A binder for this site has to satisfy different kinds of chemistry at once. The surface combines strands bearing threonine, histidine and tyrosine, an acidic loop, and a helix with exposed isoleucines. Covering the hydrocarbon sheds water favorably, but any polar group buried along the way needs a new hydrogen-bonding partner.

The target is ribosome-binding factor A from the Terrabacteria group, or possibly one domain of it: MSIKTERLANLLVKEISSILMTEIKDEDIKFVTITHLDLSSDLSYAKVYCTVLNDENRDKCIHDLNGAKGFIRSELMKRKLEMRKIPELNFVFDESIDYGNKIEKIIKEIHEND

The binder is a nanobody with this starting sequence: EVQLVESGGGLVQPGGSLRLSCVGSGRLTSNISLGWYRQAPGQEPEFLARIYPNGITIYADSVKGRFTISRDLAKSTVYLQMDYLKPEDTAVYYCNAYFRSTSEHAWGQGTQVTVSS

Computed backbone of the complex, before any changes:
Amino acid sequence: MSIKTERLANLLVKEISSILMTEIKDEDIKFVTITHLDLSSDLSYAKVYCTVLNDENRDKCIHDLNGAKGFIRSELMKRKLEMRKIPELNFVFDESIDYGNKIEKIIKEIHEND
Amino acid sequence: EVQLVESGGGLVQPGGSLRLSCVGSGRLTSNISLGWYRQAPGQEPEFLARIYPNGITIYADSVKGRFTISRDLAKSTVYLQMDYLKPEDTAVYYCNAYFRSTSEHAWGQGTQVTVSS
Repeated sequence: MSIKTERLANLLVKEISSILMTEIKDEDIKFVTITHLDLSSDLSYAKVYCTVLNDENRDKCIHDLNGAKGFIRSELMKRKLEMRKIPELNFVFDESIDYGNKIEKIIKEIHEND
Repeated sequence: EVQLVESGGGLVQPGGSLRLSCVGSGRLTSNISLGWYRQAPGQEPEFLARIYPNGITIYADSVKGRFTISRDLAKSTVYLQMDYLKPEDTAVYYCNAYFRSTSEHAWGQGTQVTVSS
């Protein structure tokens, strides 16, 4: 991603996070953390990485976000951002925060050479 | 491949502070998020904190307000400042790097932190 595209991606992260907090009533998706956004160079599409601390609702959360992507994109248009167009959005889960048994297996493997 | 080495663990009294460091052997790039986990004997591993390339941080509720994650990308280093330490913080602390492009994790070998009077 270019420096210009990276700057626009960071702007979109900020604006989408604001829309989730102020315009969304669903409390499960309102407190989602957007961790990264991959923006295509022609600005036509954005992959939006999200995470939650409560893993139990992860799949529902991503499903609800993608169900609301049209509304979120419409709210972005109202903000008159300094971009030639607002991309189509696709929300995906950021797996950077692993849980429970998966981590325990990895820690055991780290120590197997001891 | 990135290799991670933790340091800064040790014995500390309750109420004390420690700063953990984790040095990566390769350059930490903008697709890498950095984090800390811990595991106490007989317990499940616990997520503590993560810092993302854009500077966003996430903390577990158990450590929010007491622990602070930071990084120095020029030194390929992530830090965990731990304040107001309690005996319950006694654990092996692990540094973690997550590569968004591959959905892979890299782990350090761990550093022991013991909080006792």

Residues are numbered sequentially along each chain, without an antibody numbering scheme. All structures and effects here come from computation, and none from experiment.

At the outset, the binder's framework residues Tyr37, Pro45, Tyr94 and Trp107 lie against the target helix that carries Ile103, Ile106 and Ile107. Its CDR2 and CDR3 loops meet the target's strands and the loop from Asp94 to Tyr99. Each mutant is made from, and compared with, the best design so far, called the template.

With N54S, the binder likely ranks below the template. Asn54 in CDR2 only grazes the target's Asn10, Val13 and Thr35, yet shortening it to serine leaves no reliable model of the complex. Such light contacts do not explain the loss, and the starting design stays as the template.

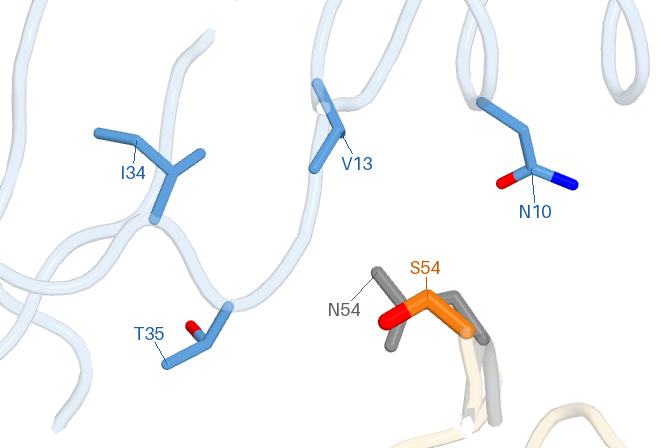
N54S beside the target's Asn10, Val13, Ile34 and Thr35, with the old side chain in gray, the new one in orange and target residues in blue. The close-ups each come from a single predicted structure, whose polar contacts are dashed; only those that persist from model to model count as bonds in the text.

In this model, I58K/R100Y appears to leave the binder better at binding the target. In CDR3, Arg100 lies against the target's His36 and Tyr49 and hydrogen-bonds to His36. Tyrosine keeps that packing and instead bonds to the target's Asp94, whose carboxylate suits a phenolic hydroxyl. In CDR2, Lys58 retains isoleucine's contact with the target's Ile97 but gives up Thr33 and Leu53. The target's Ser96 also trades hydrogen bonds from the binder's Tyr37 and Tyr52 for one from Ser33. Neither substitution can be credited alone, and both enter the template.

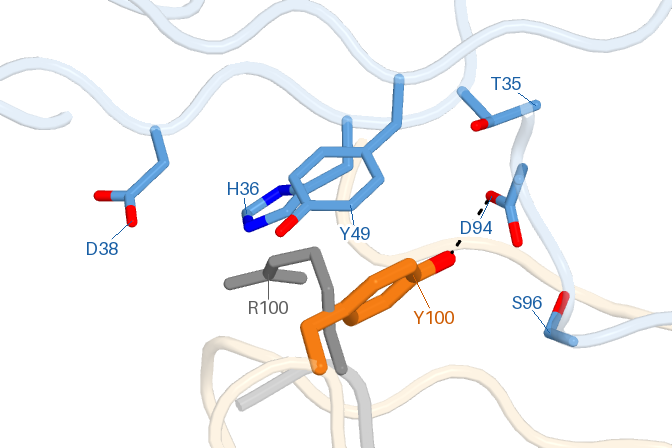
R100Y among the target's His36, Tyr49 and Asp94.

Carrying Y100S, the binder is expected to attach much less firmly, and no convincing bound arrangement emerges. Serine keeps a hydroxyl, but presumably cannot carry it to the target's Asp94 or cover His36 and Tyr49 as the ring does. The template keeps Tyr100.

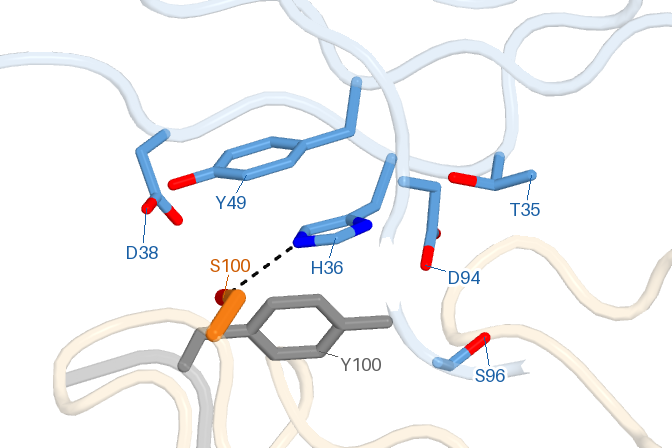
Y100S with the target's His36, Tyr49 and Asp94.

With Y52F, the binder likely ranks above the template. In CDR2, Tyr52 rests on the target's Thr35 and Asp94, its earlier hydrogen bond to Ser96 already gone. Phenylalanine keeps both contacts and adds the target's Ile97, although the binder's Lys58 and Tyr94 loosen their contacts with Ile97 and His111, respectively. Removing a hydroxyl with no partner on the target may make the ring easier to bury in this setting. Phe52 is carried forward.

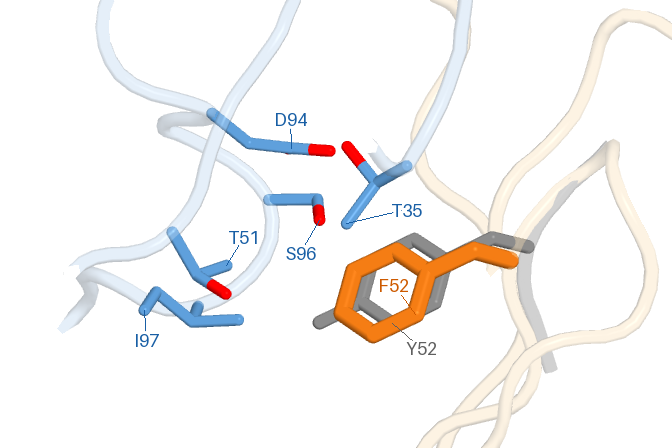
Y52F near the target's Thr35, Asp94 and Ile97.

Y100L appears, in the model, to leave the binder far worse at binding, with no dependable placement on the target. Leucine offers hydrophobic bulk but has neither a flat face for the target's His36 and Tyr49 nor a donor for Asp94. Both tyrosine and the original arginine have a long reach, a planar group and a polar tip, which may be what this position needs. Tyr100 stays.

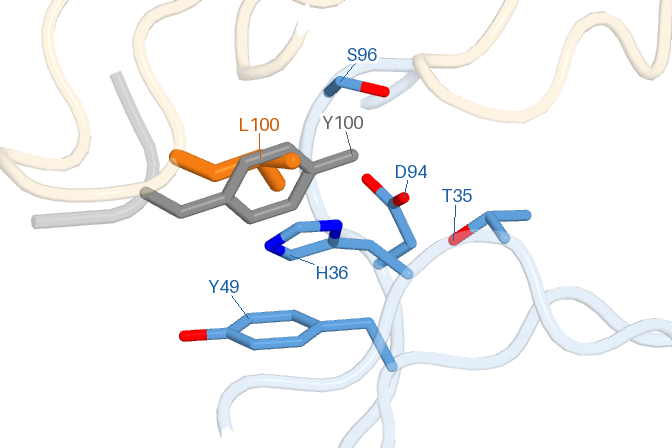
Y100L with the target's His36, Tyr49 and Asp94.

Carrying K58L/Y100H, the binder is predicted to hold the target much less firmly. Leu58 touches the target's Leu53, where lysine only brushes Ile97. His100 still meets the target's His36 but loses Tyr49 and the bond to Asp94, and the binder's Ser33 and Ile56 lose their contacts too. The smaller ring may fall short, though Leu58 could share the blame. Neither is kept.

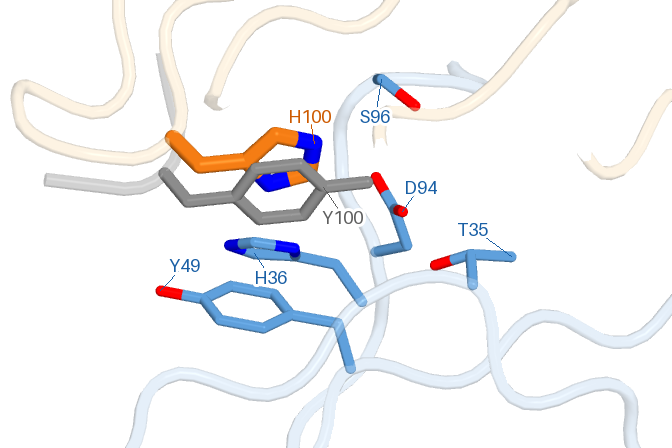
Y100H with the target's His36, Tyr49 and Asp94.

With P53I/N96H, the binder likely ranks far below the template, and its position on the target is uncertain. Pro53 in CDR2 sits against the target's His36, while Asn96 at the base of CDR3 has no lasting target contact. Losing proline's rigidity could unsettle one loop, or a bulkier histidine could disturb the other. The pair is dropped without revealing which.

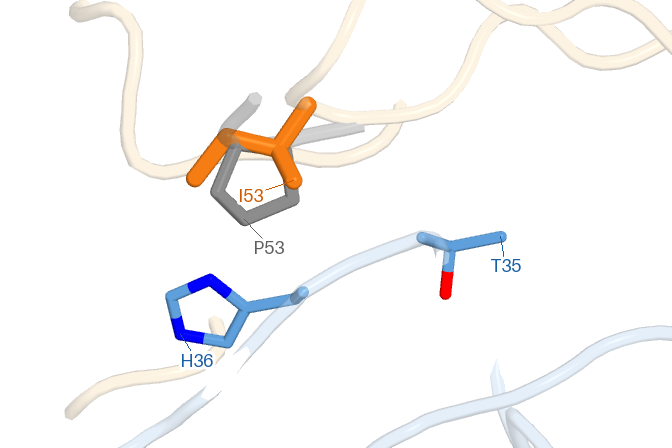
P53I beside the target's Thr35 and His36.

In this model, R50P/I56L appears to leave the binder worse at binding. Arg50 in CDR2 donates a hydrogen bond to the backbone of the target's Ser96; proline cannot, and touches Ile97 instead. Ile56 rests on the target's Thr33, whereas leucine only skims Thr33, Ile34 and Thr35. A new bond from the binder's Lys58 to the target's Thr51 apparently does not compensate, and proline may also strain its own strand. The template is unchanged.

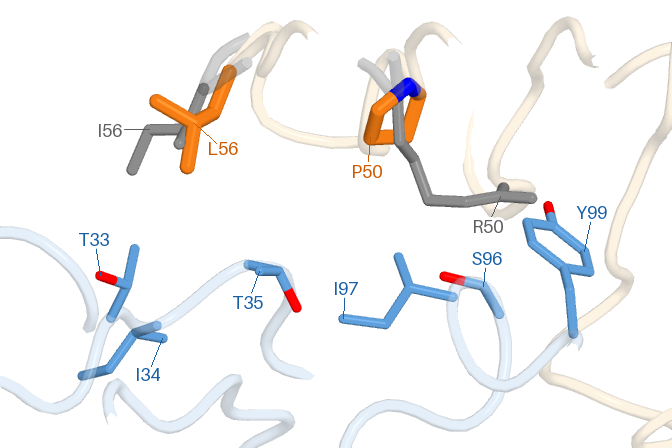
R50P/I56L with the target's Thr33, Ile34, Thr35, Ser96 and Ile97.

Carrying I56F/Y98A, the binder is expected to attach far more weakly. Phe56 meets the target's Thr33 just as isoleucine does. In CDR3, Tyr98 spreads across the target's Glu95 and Ser96, but alanine reaches only Ser96. The lost ring is the likelier cause, although it is not tested alone, and both substitutions are discarded.

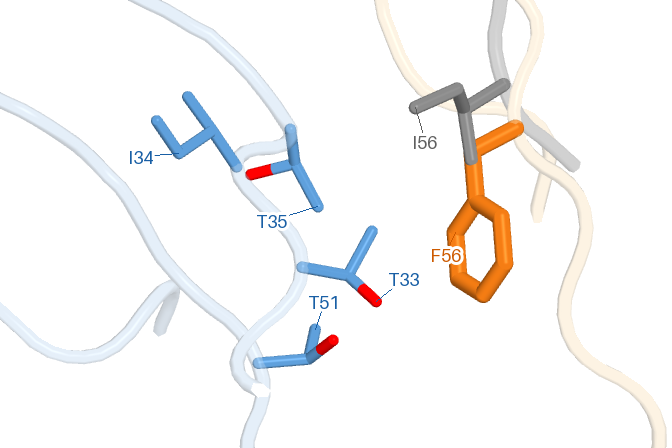
I56F beside the target's Thr33, Ile34 and Thr35.

With Y98F/Y100I, the binder likely falls well below the template, and no trustworthy complex is modelled. Phe98 lacks only a hydroxyl, while Ile100 removes both the ring that meets the target's His36 and Tyr49 and the donor for Asp94. Given the leucine result, position 100 could account for the whole loss, so little is learned about Phe98. Both tyrosines remain.

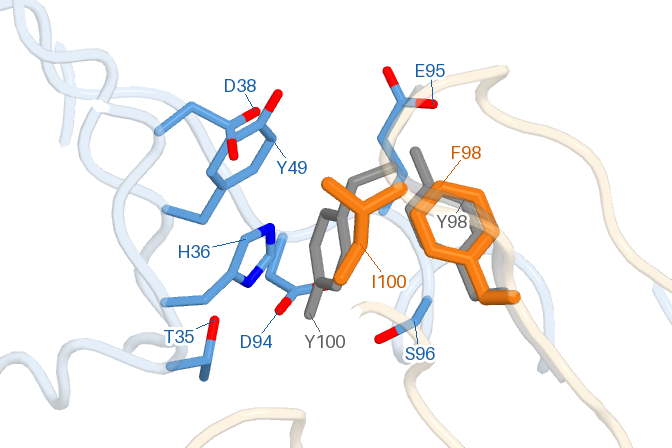
Y98F/Y100I with the target's His36, Tyr49, Asp94, Glu95 and Ser96.

I56V/Y98R appears to leave the modelled binder much worse at binding. Val56 keeps the contact with the target's Thr33. Arg98 gives up the target's Glu95 but forms a salt bridge with Asp94 and a hydrogen bond to Ser96. Elsewhere, the binder gains contacts at the target's Ser96 and Ile97 and loses others at Ser96, Tyr99 and Ile107. These exchanges do not readily explain so large a drop, though an exposed salt bridge often barely repays the cost of shedding water. The mutant is set aside.

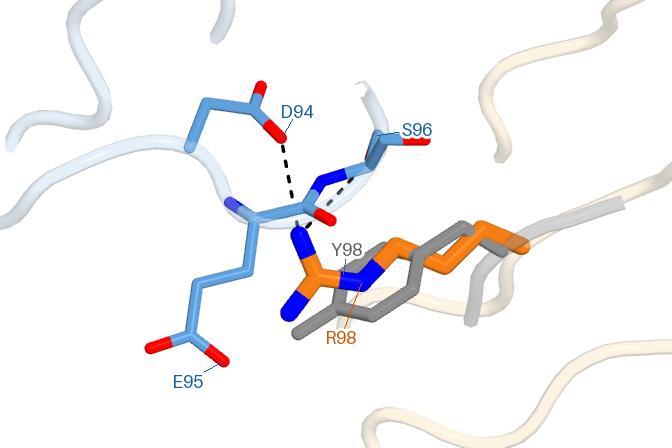
Y98R facing the target's Asp94, Glu95 and Ser96.

Carrying R50N/N54S, the binder is predicted to attach more firmly. Asn50 exchanges arginine's bond to the target's Ser96 for packing on Ile97. Asn54 by now bonds to the backbone of the target's Ile34; serine keeps this, adds a bond to the backbone of Thr35, and pairs with Thr35 main chain to main chain. The binder's Tyr37 and Phe47 also gain contacts with the target's Asp98 and Ile97, respectively. N54S alone is unfavorable in the starting design, so either its value depends on its surroundings or Asn50 supplies the gain. Both join the template.

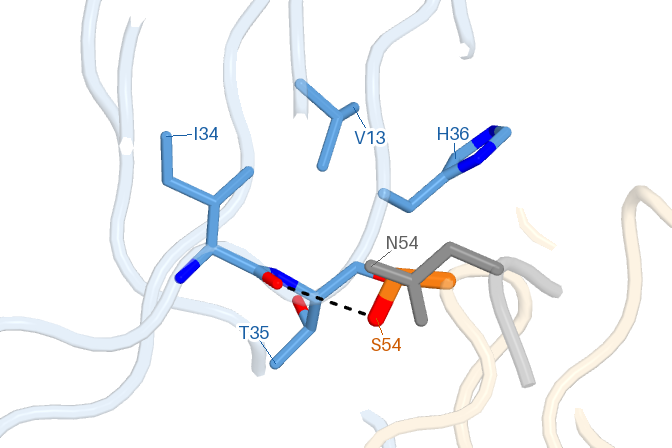
N54S alongside the target's Val13, Ile34 and Thr35.

With F52Y/S54V, the binder likely ranks above the template. Val54 gives up serine's side-chain hydrogen bonds but keeps the main-chain pairing with the target's Thr35 and adds a hydrophobic contact with Val13. Valine's branched shape also suits an extended backbone. Tyr52 stays on the target's Thr35, Thr51 and Asp94 while releasing Ile97, and the binder's Asn50 gains a bond to the target's Ser96. Since phenylalanine is preferred earlier, valine may drive the gain, but the two are not separated. This mutant becomes the template.

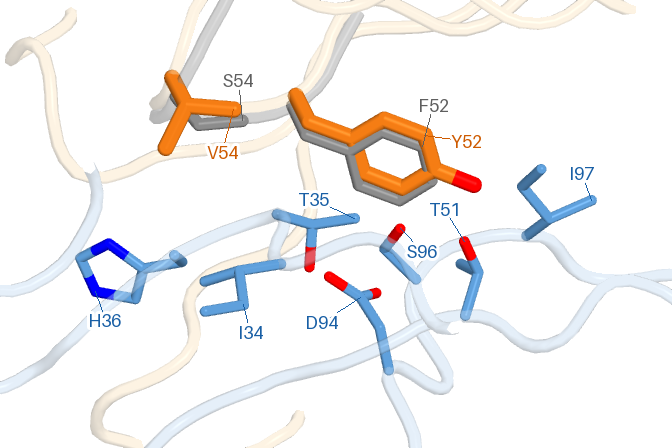
F52Y/S54V with the target's Thr35, Thr51, Asp94 and Ile97.

In this model, Y98W/Y100H appears to leave the binder far worse at binding. Trp98 covers the target's Glu95 and Ser96 as tyrosine does. His100 touches the target's His36 and Tyr49 but again misses Asp94, and the binder's Ser33 again loses its bond to the target's Ser96. The repetition suggests that a ring alone is insufficient at position 100. Neither substitution is retained.

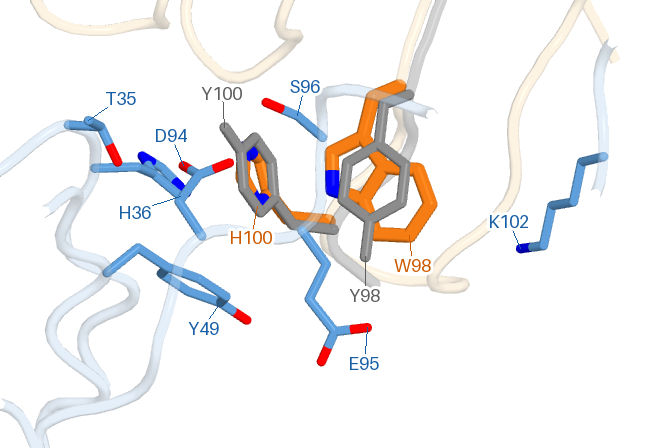
Y98W/Y100H with the target's His36, Tyr49, Asp94, Glu95 and Ser96.

Carrying N31S/I56Y, the binder is expected to attach about as firmly as the template. Position 31 in CDR1 merely brushes the target's His36 either way, and Tyr56 takes over the contact with Thr33. The binder's Tyr52 shifts from the target's Thr51 to Ile97, and its Asn50 loses the bond to Ser96. Position 56 seems to have room for a ring without clearly profiting from one, so the template stands.

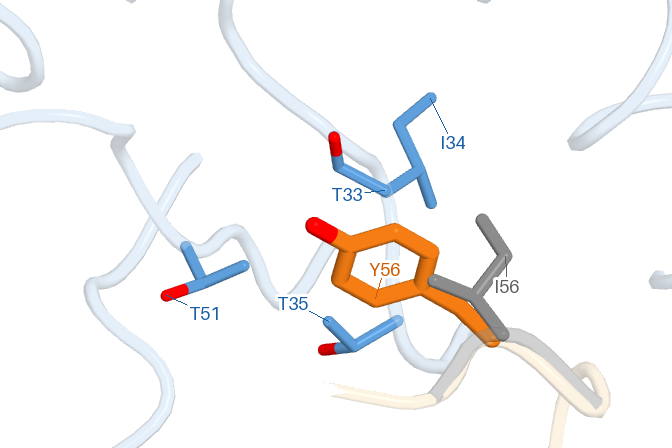
I56Y beside the target's Thr33, Ile34 and Thr35.

With S33R/Y98E, the binder likely ranks far below the template. In CDR1, Arg33 replaces serine's bond to the target's Ser96 with a salt bridge to Asp94 and a bond to the backbone of Glu95. Glu98 leaves the target's Glu95 and Ser96 and hardly reaches Ile97, plausibly repelled by the acidic loop. The binder's Tyr37 and Asn50 also lose their hold on the target's Asp98 and Ile97, respectively. Either substitution could be responsible, and neither is kept.

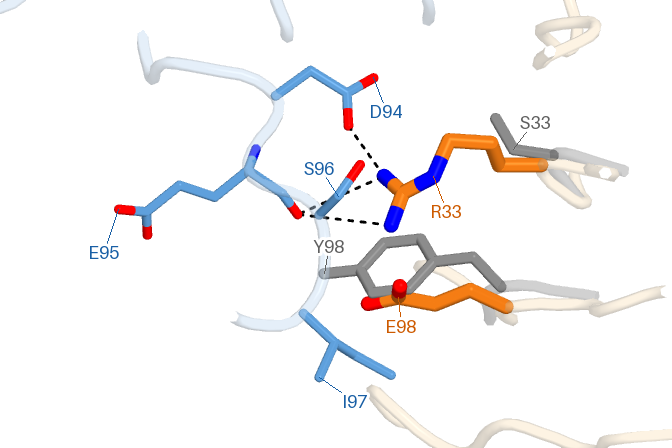
S33R/Y98E against the target's Asp94, Glu95, Ser96 and Ile97.

N31I/Y52L appears, in the model, to leave the binder much worse at binding, without a well-defined complex. Asn31 hardly touches the target, whereas Tyr52 lies across the target's Thr35, Thr51 and Asp94. Leucine may be unable to fill a space that both aromatic residues occupy, though Ile31 could contribute. The template is unchanged.

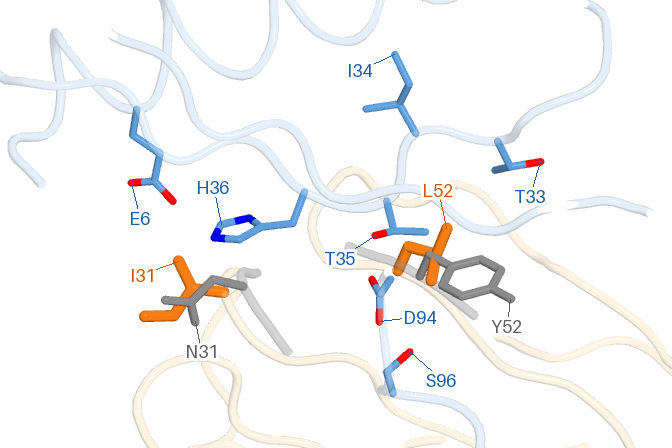
N31I/Y52L with the target's Thr35, His36 and Asp94.

The best design overall is therefore the F52Y/S54V mutant, which differs from the start by R50N/N54V/I58K/R100Y. It is predicted to bind far better than the starting design, with a confidently modelled interface.

Its sequence is: EVQLVESGGGLVQPGGSLRLSCVGSGRLTSNISLGWYRQAPGQEPEFLANIYPVGITKYADSVKGRFTISRDLAKSTVYLQMDYLKPEDTAVYYCNAYFYSTSEHAWGQGTQVTVSS

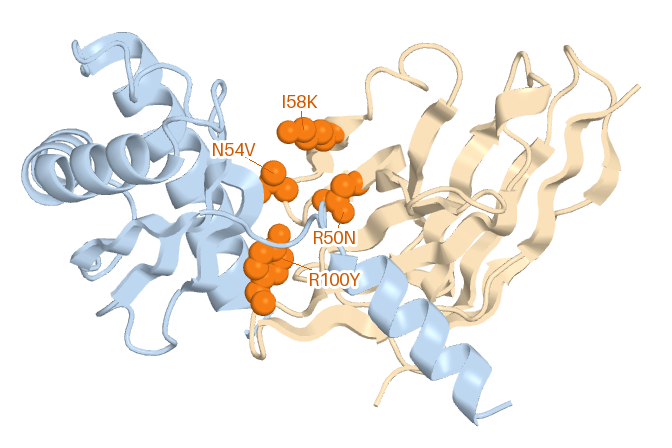
The final complex, with the target in pale blue, the binder in pale orange and side chains that differ from the start as orange spheres.

The predictions favor a binder that joins the target's strands to its acidic loop. The clearest preference is for tyrosine at binder position 100, lying on the target's His36 and Tyr49 and bonding to Asp94. They also favor an aromatic ring at 52 over the target's Thr35 and Asp94 and, on less direct evidence, tyrosine at 98 over Glu95 and Ser96.

In the best model, the binder's Val54 pairs with the target's Thr35 backbone and touches Val13, its Pro53 meets His36, and its small polar Ser33 and Asn50 bond to Ser96. The binder's Lys58 lies on the target's Ile97, while position 56, over Thr33, seems more permissive. The framework's Tyr37, Pro45, Tyr94 and Trp107 cover the target's helical isoleucines, although no mutant tests them.

The predictions argue against small or aliphatic residues at binder position 100 and, more tentatively, against histidine there or losing the rings at 52 and 98. They give no support for placing charges at 33 or 98, since both mutants that add a salt bridge to the target's Asp94 are predicted to bind far worse. What they favor instead is broad aromatic packing with well-placed neutral hydrogen-bond donors.